# Mutating a nanobody against a BrnT family toxin

## The starting design

The starting design is a 124-residue nanobody directed at a BrnT family toxin from Betaproteobacteria. All structures and effects on binding described here are computed, and none is measured in an experiment.

Target sequence: MSSLFDFGWDEHKARTNLSKHGVSFQLATSVFRDSLSMTIFDDKHSEHETRWVTLGRAENGQLLVVVHTTEEISATELHIRIISARRADRDEARNYEEVPR

Starting nanobody: QVQLQESGGGLVQAGGSLRLSCAASEHNSSIQTLGWFRQAPGKEREFVAAIIRRTGRTYYADSVKGRFTISRDNAKRTQYLQMSSLKPEDTAVYYCAAKYNINLLDEEEAYVYWGQGTQVTVSS

Modelled complex:
């Protein structure tokens, strides 16, 4: 295990996200250690910056949907800015569980 | 179900070049990262290179930087590893691999699909 993550976020967004969704950005960071997480490019919101959506399991066992950017420093070092995080809905959970692995 | 198949391996003199190819049996839009790993006899399998399918960004192990180039052709469902300035220590079975996320690029446990491998032997 050699991967190194450096997480950042806007603190106001973190507070708003916790109030709205009951998910801390601190918890959301654990999704990036889920080796089976699924990441897609966010075409709609990537006109001005590169955004991704990651569906993954957090350390407390919840399945989360995390919107973020990345700056890849190397194959083992990633700078991640978290924009929002929420619990996956039923369809997203099914998608995570049923994708070929 | 995606199946990966490598080709292009063989015997090459030190300093030479070789191009590996890896074809996927079908499209899978959830695949986001394509990678190459290698395993020398008696050693653990190690990361060589990765490419993010959507953006084309590439990453390399330090041991191959400047000598190897990963690329992909999404229309052909094929990824490539161009190897140059080959050294005897590059001798290994090379595996192509694919996964669903853009993190953990050097962690083989994160890769879901694997080819059977192709032998590359670099003689001195």
């Amino acid at each position: 295990m050699s991967s190194l993550f450096d997480f950042g976020w806007d603190e106001h967004k973190a507070r708003t996200n916790l109030s709205k969704h009951g998910v801390s950005f601190q918890l959301a960071t654990s999704v990036f250690r889920d080796s089976l997480s699924m990441t897609i490019f966010d075409d709609k919101h990537s006109e001005h910056e590169t955004r991704w959506v990651t569906l993954g399991r957090a350390e407390n066992g919840q399945l989360l949907v995390v919107v973020h950017t990345t700056e890849e420093i190397s194959a083992t070092e990633l700078h991640i800015r978290i924009i929002s995080a929420r619990r996956a809905d039923r369809d997203e959970a099914r998608n995570y569980e049923e994708v070929p692995r | 179900q995606v199946q990966l198949q490598e080709s292009g391996g063989g015997l090459v003199q030190a300093g030479g070049s070789l191009r590996l190819s890896c074809a996927a049996s079908e499209h899978n839009s959830s695949i986001q990262t394509l990678g190459w790993f290698r395993q020398a006899p008696g050693k653990e399998r190690e990361f060589v290179a990765a490419i993010i399918r959507r953006t084309g960004r590439t990453y390399y192990a330090d041991s191959v930087k400047g000598r190897f180039t990963i690329s992909r052709d999404n229309a052909k469902r094929t990824q490539y590893l161009q190897m140059s300035s080959l050294k005897p220590e590059d001798t290994a079975v090379y595996y192509c691999a694919a996964k669903y996320n853009i993190n953990l690029l050097d962690e083989e446990e994160a890769y879901v699909y694997w080819g059977q491998g192709t032998q590359v032997t670099v003689s001195s």

Residues are numbered sequentially along each chain, not by an antibody scheme.

The nanobody lays CDR3 along the toxin's Ser35 to Thr39 stretch, where a loop runs into a strand, and reaches across to the toxin's Phe5 and Phe32. CDR1 also meets that strand, while CDR2 sits against the toxin's Phe41, Asp43, Trp52 and Glu72. Each mutant is compared with the parent sequence, meaning the best design up to that point.

## Tyr100→Leu

Tyr100 in CDR3 rests against the toxin's Met38 and Val99, pairs backbone to backbone with its Thr39, and hydrogen-bonds to the backbone of its Pro100. The mutation is predicted to destabilize the complex, so it is dropped.

Leucine keeps these contacts except the bond to Pro100, and several others shift around the interface. The smaller, purely aliphatic side chain may be an incomplete substitute for tyrosine's ring and hydroxyl.

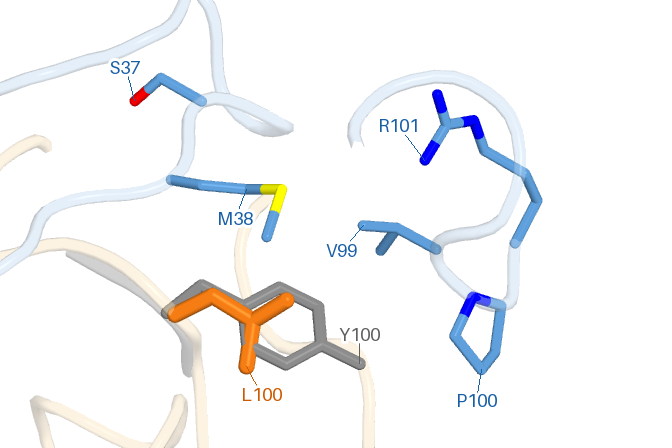
Tyr100→Leu beside the toxin's Met38, Val99 and Pro100, with the old side chain gray, the new one orange and target residues blue. Only one of the repeated predictions is pictured each time, with dashes for its possible hydrogen bonds; the text follows the consensus of the predictions, so the two can differ.

## Asn101→His

Asn101 in CDR3 hydrogen-bonds to the backbone of the toxin's Ser35 and Ser37, and to the Ser37 side chain. Modelling histidine here suggests much poorer binding, and the parent sequence stays.

Histidine keeps the bond to Ser35 but merely leans on Ser37. Although it is polar, its ring probably cannot place a donor and an acceptor where the compact amide does.

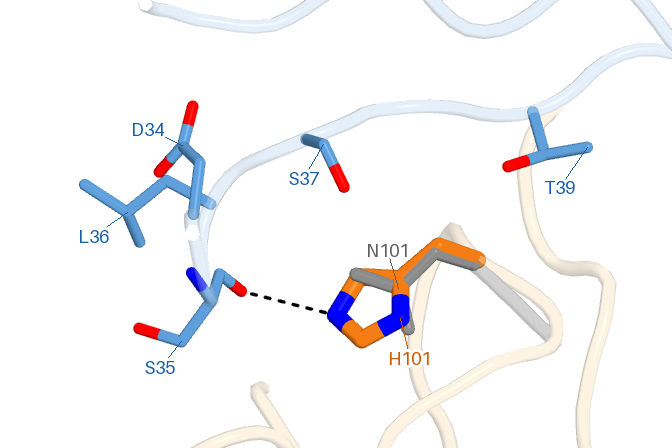
Asn101→His with the toxin's Asp34, Ser35, Leu36 and Ser37.

## Asn101→Leu

The same asparagine, with its bonds to the toxin's Ser35 and Ser37, now becomes leucine. When this mutation is introduced, the predicted complex is far weaker, and asparagine is retained.

The mutant has no reliably modelled binding position. Leucine is close to asparagine in size but cannot hydrogen-bond through its side chain, which suggests that filling the space is not enough.

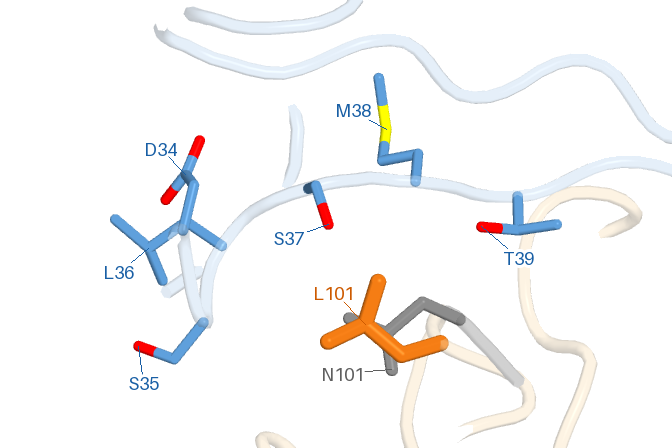
Asn101→Leu with the toxin's Ser35, Ser37 and Thr39.

## Ser30→Pro

Ser30 in CDR1 only grazes the toxin's Met38. Carrying proline, the nanobody forms a computed interaction that is weaker than that of the parent sequence, so serine stays.

Proline gains a contact with the toxin's Val99, which does not explain the loss. Its ring restricts the backbone and may distort CDR1.

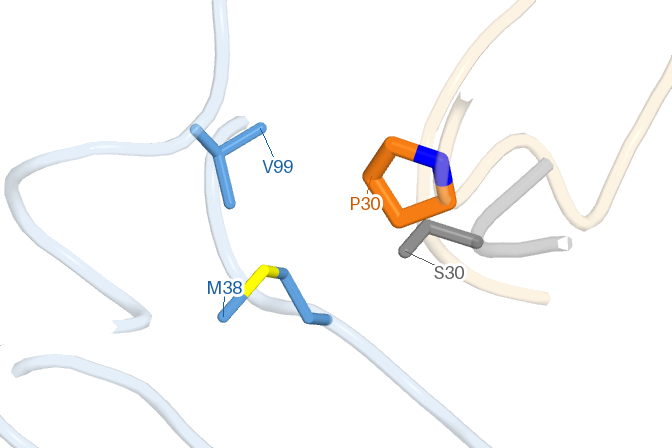
Ser30→Pro with the toxin's Met38 and Val99.

## Asn103→Phe

Asn103 in CDR3 touches the toxin's Phe5 and hydrogen-bonds to the backbone of its Phe32. The phenylalanine mutant is expected to bind more strongly and becomes the parent sequence.

The ring settles among the toxin's Phe5, Phe32, His68, Leu78 and Ile80, a largely hydrophobic pocket between strands and a helix. Burying this surface apparently outweighs losing both the bond to Phe32 and the one from the nanobody's Tyr100 to the toxin's Pro100.

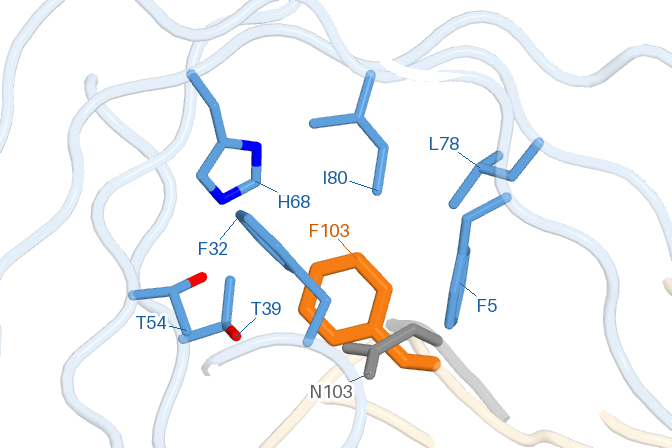
Asn103→Phe with the toxin's Phe5, Phe32, His68, Leu78 and Ile80.

## Tyr100→Lys and Asn101→Tyr

In CDR3, Tyr100 lies along the toxin's Met38, Thr39 and Val99, and Asn101 bonds to its Ser35 and Ser37. The double mutant is predicted to bind far worse and is discarded.

No dependable arrangement of the complex emerges. Lysine brings a charge to nonpolar neighbours, and tyrosine replaces a small amide with a bulky ring. Either or both could be responsible.

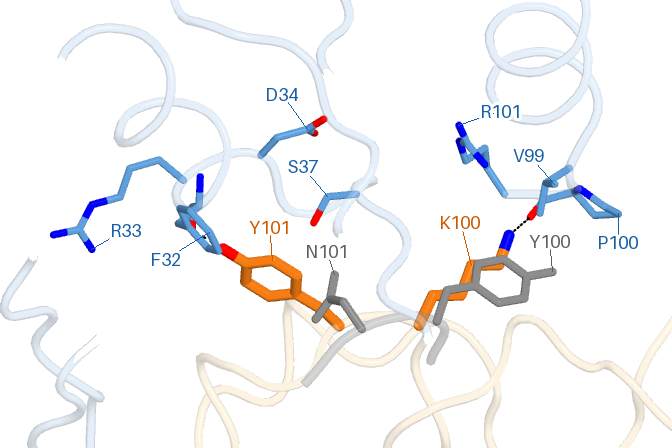
Tyr100→Lys and Asn101→Tyr with the toxin's Phe32, Ser37, Val99 and Pro100.

## Asn101→Tyr and Leu104→Ile

This mutant changes Asn101, bonded to the toxin's Ser35 and Ser37, together with Leu104, a CDR3 neighbour touching the toxin's Phe5 and Arg33. In the model, the pair greatly destabilizes the complex, and neither mutation is kept.

Tyr101 bonds to the backbone of the toxin's Phe32 and touches both serines without hydrogen-bonding to them. Ile104 moves to the toxin's Ser35. The effects cannot be separated, but losing the bonds to Ser37 echoes the histidine mutant.

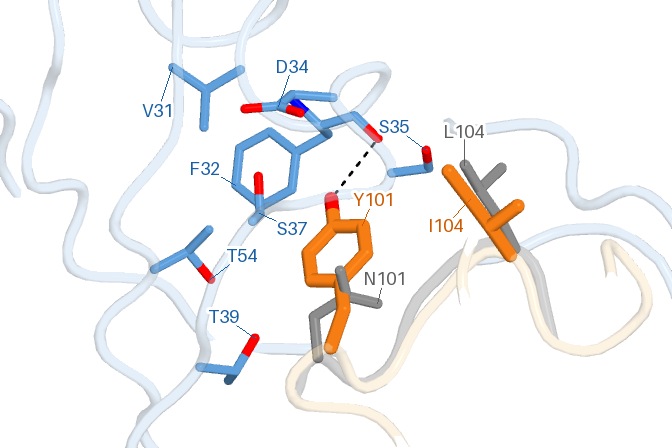
Asn101→Tyr and Leu104→Ile with the toxin's Phe32, Ser35 and Ser37.

## Arg57→Ser

Arg57 in CDR2 forms a salt bridge with the toxin's Glu72. Modelling serine in its place suggests essentially unchanged binding, and the parent sequence keeps arginine.

Serine makes no lasting contact with the toxin, so the salt bridge seems to add little. Charged groups must shed water to pair up, which can cancel much of the benefit.

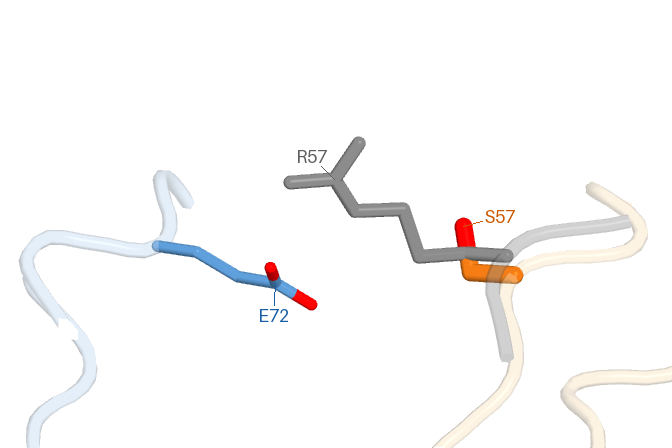
Arg57→Ser with the toxin's Glu72.

## Arg54→Ala and Val112→Leu

Arg54 in CDR2 lies against the toxin's Phe41 and forms a salt bridge with its Asp43. Val112 in CDR3 just brushes the toxin's Leu36 and Pro100. With both mutations introduced, the predicted complex is tighter, and this mutant becomes the parent sequence.

Ala54 gives up the salt bridge but touches the toxin's Phe41 and Trp52, while Leu112 makes fuller contact with its Leu36. The nanobody's Asn101 also switches a backbone partner from the toxin's Ser35 to Asp34. Closer nonpolar contact is plausible at both mutated sites, but neither can claim the gain alone.

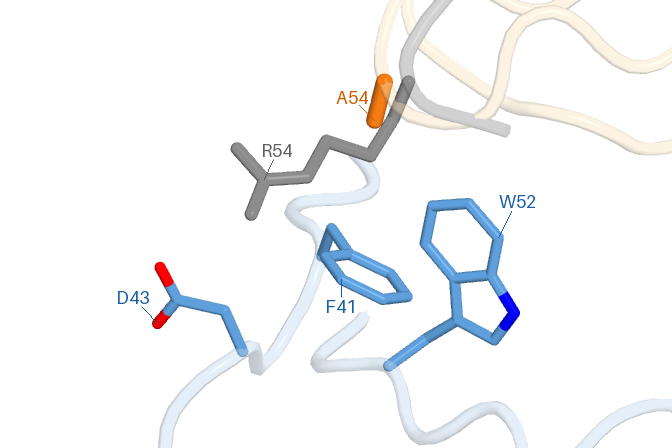
Arg54→Ala with the toxin's Phe41, Asp43 and Trp52.

## Gln32→Trp and Tyr100→Leu

Gln32 in CDR1 and Tyr100 in CDR3 both hydrogen-bond to the backbone of the toxin's Thr39, and Tyr100 also covers its Met38 and Val99. Carrying both mutations, the nanobody has a far weaker computed interaction than the parent sequence, which stays.

The model cannot place this mutant with confidence. Leu100 alone was unfavorable in the starting design, and a large tryptophan may add to the problem by crowding the toxin's strand.

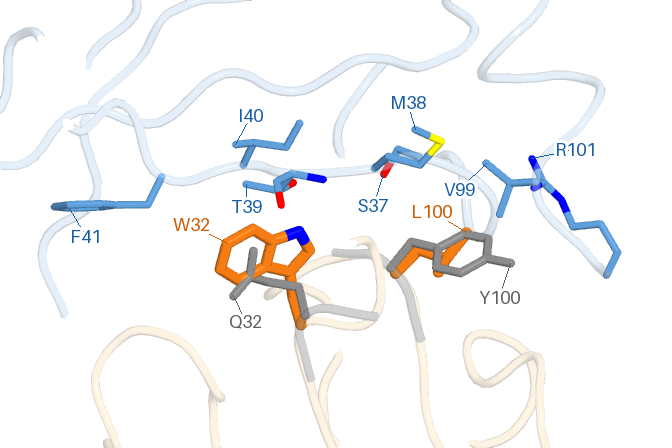
Gln32→Trp and Tyr100→Leu with the toxin's Met38, Thr39, Phe41 and Val99.

## Ala54→Ser

Ala54 in CDR2 sits against the toxin's Phe41 and Trp52. The serine mutant is expected to bind on par with the parent sequence, so alanine remains.

Serine touches the same rings, and the nanobody's Leu104 picks up the toxin's Ser3. Position 54 of the nanobody appears to tolerate a hydroxyl on a small side chain.

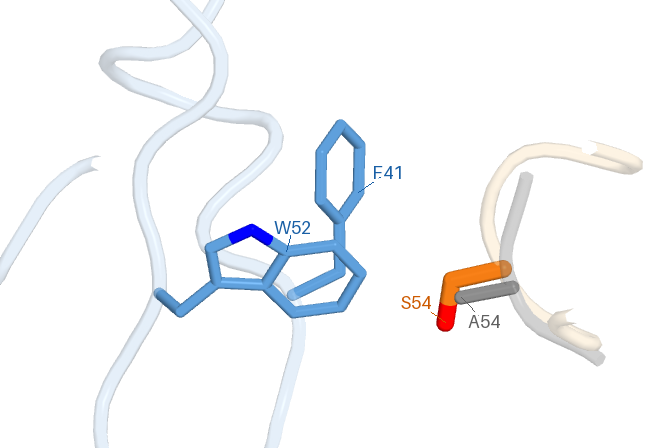
Ala54→Ser with the toxin's Phe41 and Trp52.

## Ala110→Asn

Ala110 in CDR3 makes only glancing contact with the toxin's Ser35. The asparagine mutant is predicted to bind better and is carried forward as the parent sequence.

Asparagine rests more fully against Ser35, with no new hydrogen bond evident. A longer polar side chain probably suits this polar loop by closing a gap while remaining comfortable in water.

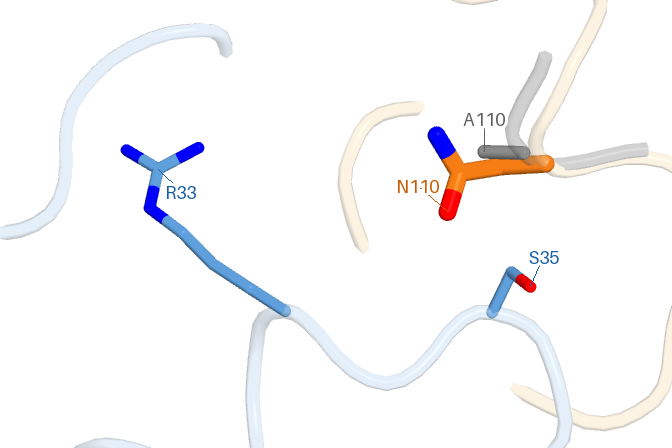
Ala110→Asn with the toxin's Arg33 and Ser35.

## Phe103→Asn

Phe103 in CDR3 occupies the pocket formed by the toxin's Phe5, Phe32, His68, Leu78 and Ile80. Restoring the original asparagine destabilizes the modelled complex, so phenylalanine stays.

Asparagine regains its bond to the Phe32 backbone and touches Phe5 and Phe32, but no longer reaches His68, Leu78 or Ile80. The reversal supports the idea that filling the pocket is worth more than that bond.

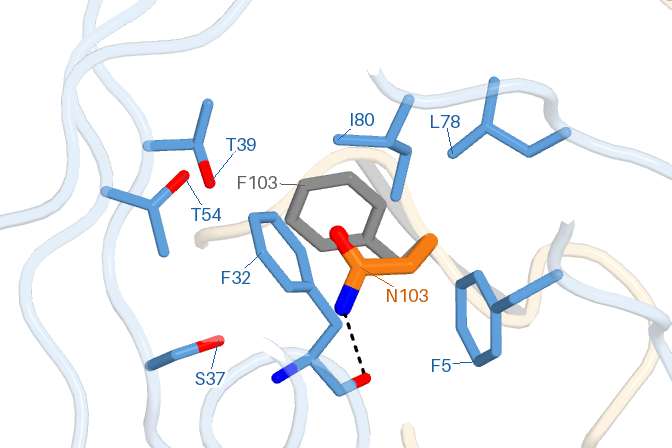
Phe103→Asn with the toxin's Phe5, Phe32, Leu78 and Ile80.

## Ala54→Tyr and Tyr59→Ile

In CDR2, Ala54 touches the toxin's Phe41 and Trp52, while Tyr59 lies against its Glu72 and hydrogen-bonds to it. Modelling the two mutations suggests much poorer binding, and both are dropped.

Tyr54 keeps only the Phe41 contact, and Ile59 has no stable partner on the toxin. A poorly fitting ring, the lost bond to Glu72, or both may account for the result.

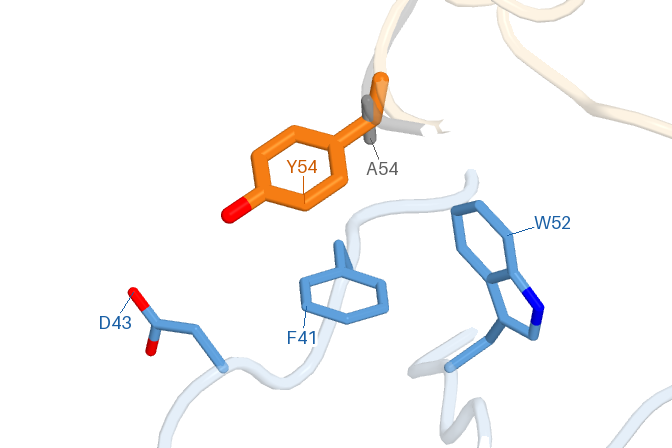
Ala54→Tyr with the toxin's Phe41, Asp43 and Trp52.

## Ala54→Pro and Ile102→Val

Ala54 in CDR2 contacts the toxin's Phe41 and Trp52, and Ile102 in CDR3 spans its Thr39 and Trp52. When both mutations are introduced, the predicted complex is much weaker, so the parent sequence stands.

Proline keeps alanine's contacts, but the shorter valine loses Thr39. The nanobody also loses hydrogen bonds from its Gln32, Tyr59 and Asn101 to the toxin's Thr39, Glu72 and Asp34, respectively. Such scattered losses suggest a shift in how it sits, which either mutation could cause.

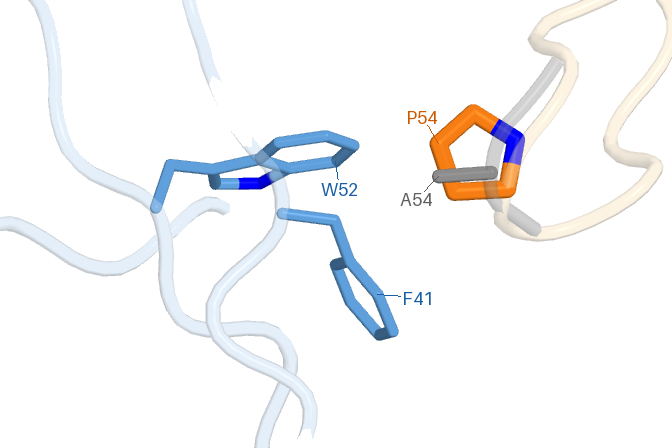
Ala54→Pro with the toxin's Phe41 and Trp52.

## Phe103→Ile

Phe103 in CDR3 reaches from the toxin's Phe5 and Phe32 to its His68, Leu78 and Ile80. Carrying isoleucine, the nanobody forms a computed interaction far weaker than that of the parent sequence, and the mutation is rejected.

Isoleucine touches only Phe5 and Phe32, and a restored bond from the nanobody's Tyr100 to the toxin's Pro100 does not compensate. Hydrophobicity alone seems insufficient: this branched side chain offers neither phenylalanine's reach nor asparagine's hydrogen bond.

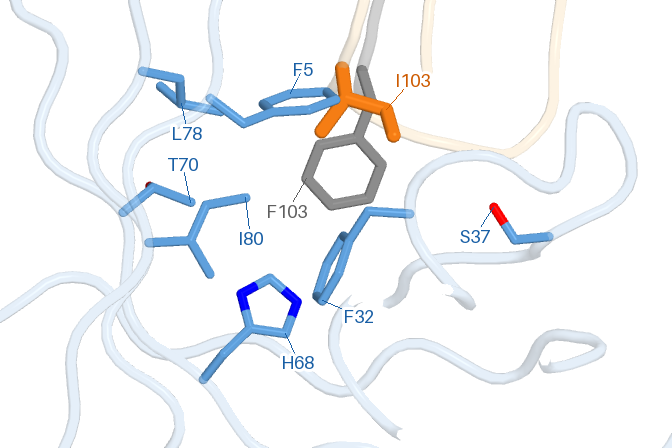
Phe103→Ile with the toxin's Phe5, Phe32, His68, Leu78 and Ile80.

## Thr55→Tyr

Thr55 in CDR2 rests on the toxin's Phe41 and Trp52. The tyrosine mutant is expected to bind more weakly than the parent sequence, so threonine stays.

Tyrosine keeps both contacts and adds the toxin's Thr50, so the contacts alone do not explain the decline. The larger ring may simply fit awkwardly.

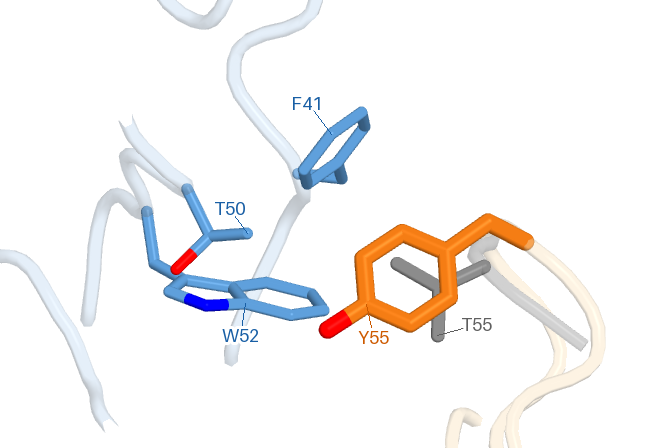
Thr55→Tyr with the toxin's Phe41, Thr50 and Trp52.

## Ile52→Asp and Ile102→Trp

The nanobody's Ile52, in CDR2, lightly touches the toxin's Trp52, while Ile102 in CDR3 lies against that tryptophan and the toxin's Thr39. The double mutant is predicted to bind far worse and is not kept.

Its placement on the toxin is too uncertain to read contacts from. Aspartate puts a charge near an aromatic surface, and tryptophan may overfill the space beside it, but their effects cannot be told apart.

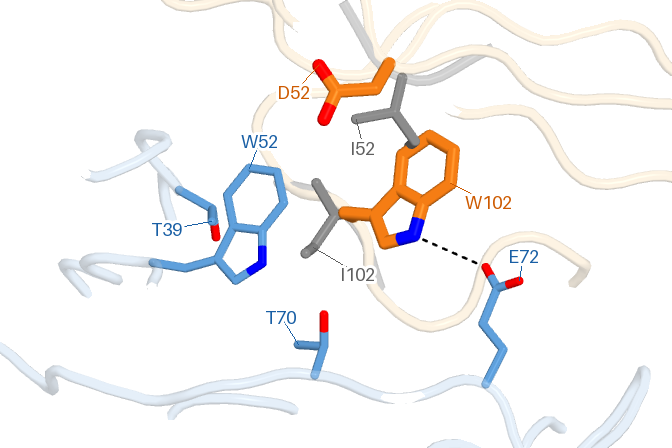
Ile52→Asp and Ile102→Trp with the toxin's Thr39, Trp52, Thr70 and Glu72.

## The final design

The best design overall carries Arg54→Ala, Asn103→Phe, Ala110→Asn and Val112→Leu. It is predicted to bind far better than the starting design, with a confidently modelled interface.

Final nanobody: QVQLQESGGGLVQAGGSLRLSCAASEHNSSIQTLGWFRQAPGKEREFVAAIIRATGRTYYADSVKGRFTISRDNAKRTQYLQMSSLKPEDTAVYYCAAKYNIFLLDEEENYLYWGQGTQVTVSS

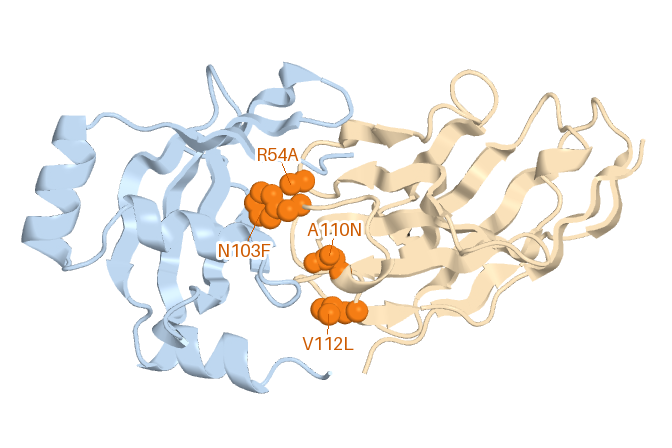
The final complex, with the toxin pale blue, the nanobody pale orange and side chains that differ from the start shown as orange spheres.

## What this target wants from a binder

The predictions favor an interface centred on CDR3. Nanobody position 103 does best with phenylalanine, whose ring fills the pocket of the toxin's Phe5, Phe32, His68, Leu78 and Ile80. Position 101 favors asparagine, a small amide that hydrogen-bonds to the toxin's Ser37 and nearby backbone. Tyrosine is preferred at position 100, beside the toxin's Met38 and Val99, and asparagine improves on alanine at position 110, against its Ser35.

Around this core, the models support small nanobody side chains facing the toxin's Phe41 and Trp52: alanine or serine at 54 and threonine at 55. Leucine at 112 suits the toxin's Leu36, though its benefit is seen only together with Ala54. The nanobody's Gln32, Tyr59 and Ile102 are prudent to keep, although each was changed only as part of a pair. The salt bridges to the toxin's Asp43 and Glu72 appear dispensable.

The predictions argue against replacing the nanobody's Asn101, shortening the side chain at 103, introducing proline at 30 or adding aromatic bulk at 55. An extra contact does not reliably improve computed binding, and the clearest gain comes from matching a side chain's shape and chemistry to its pocket.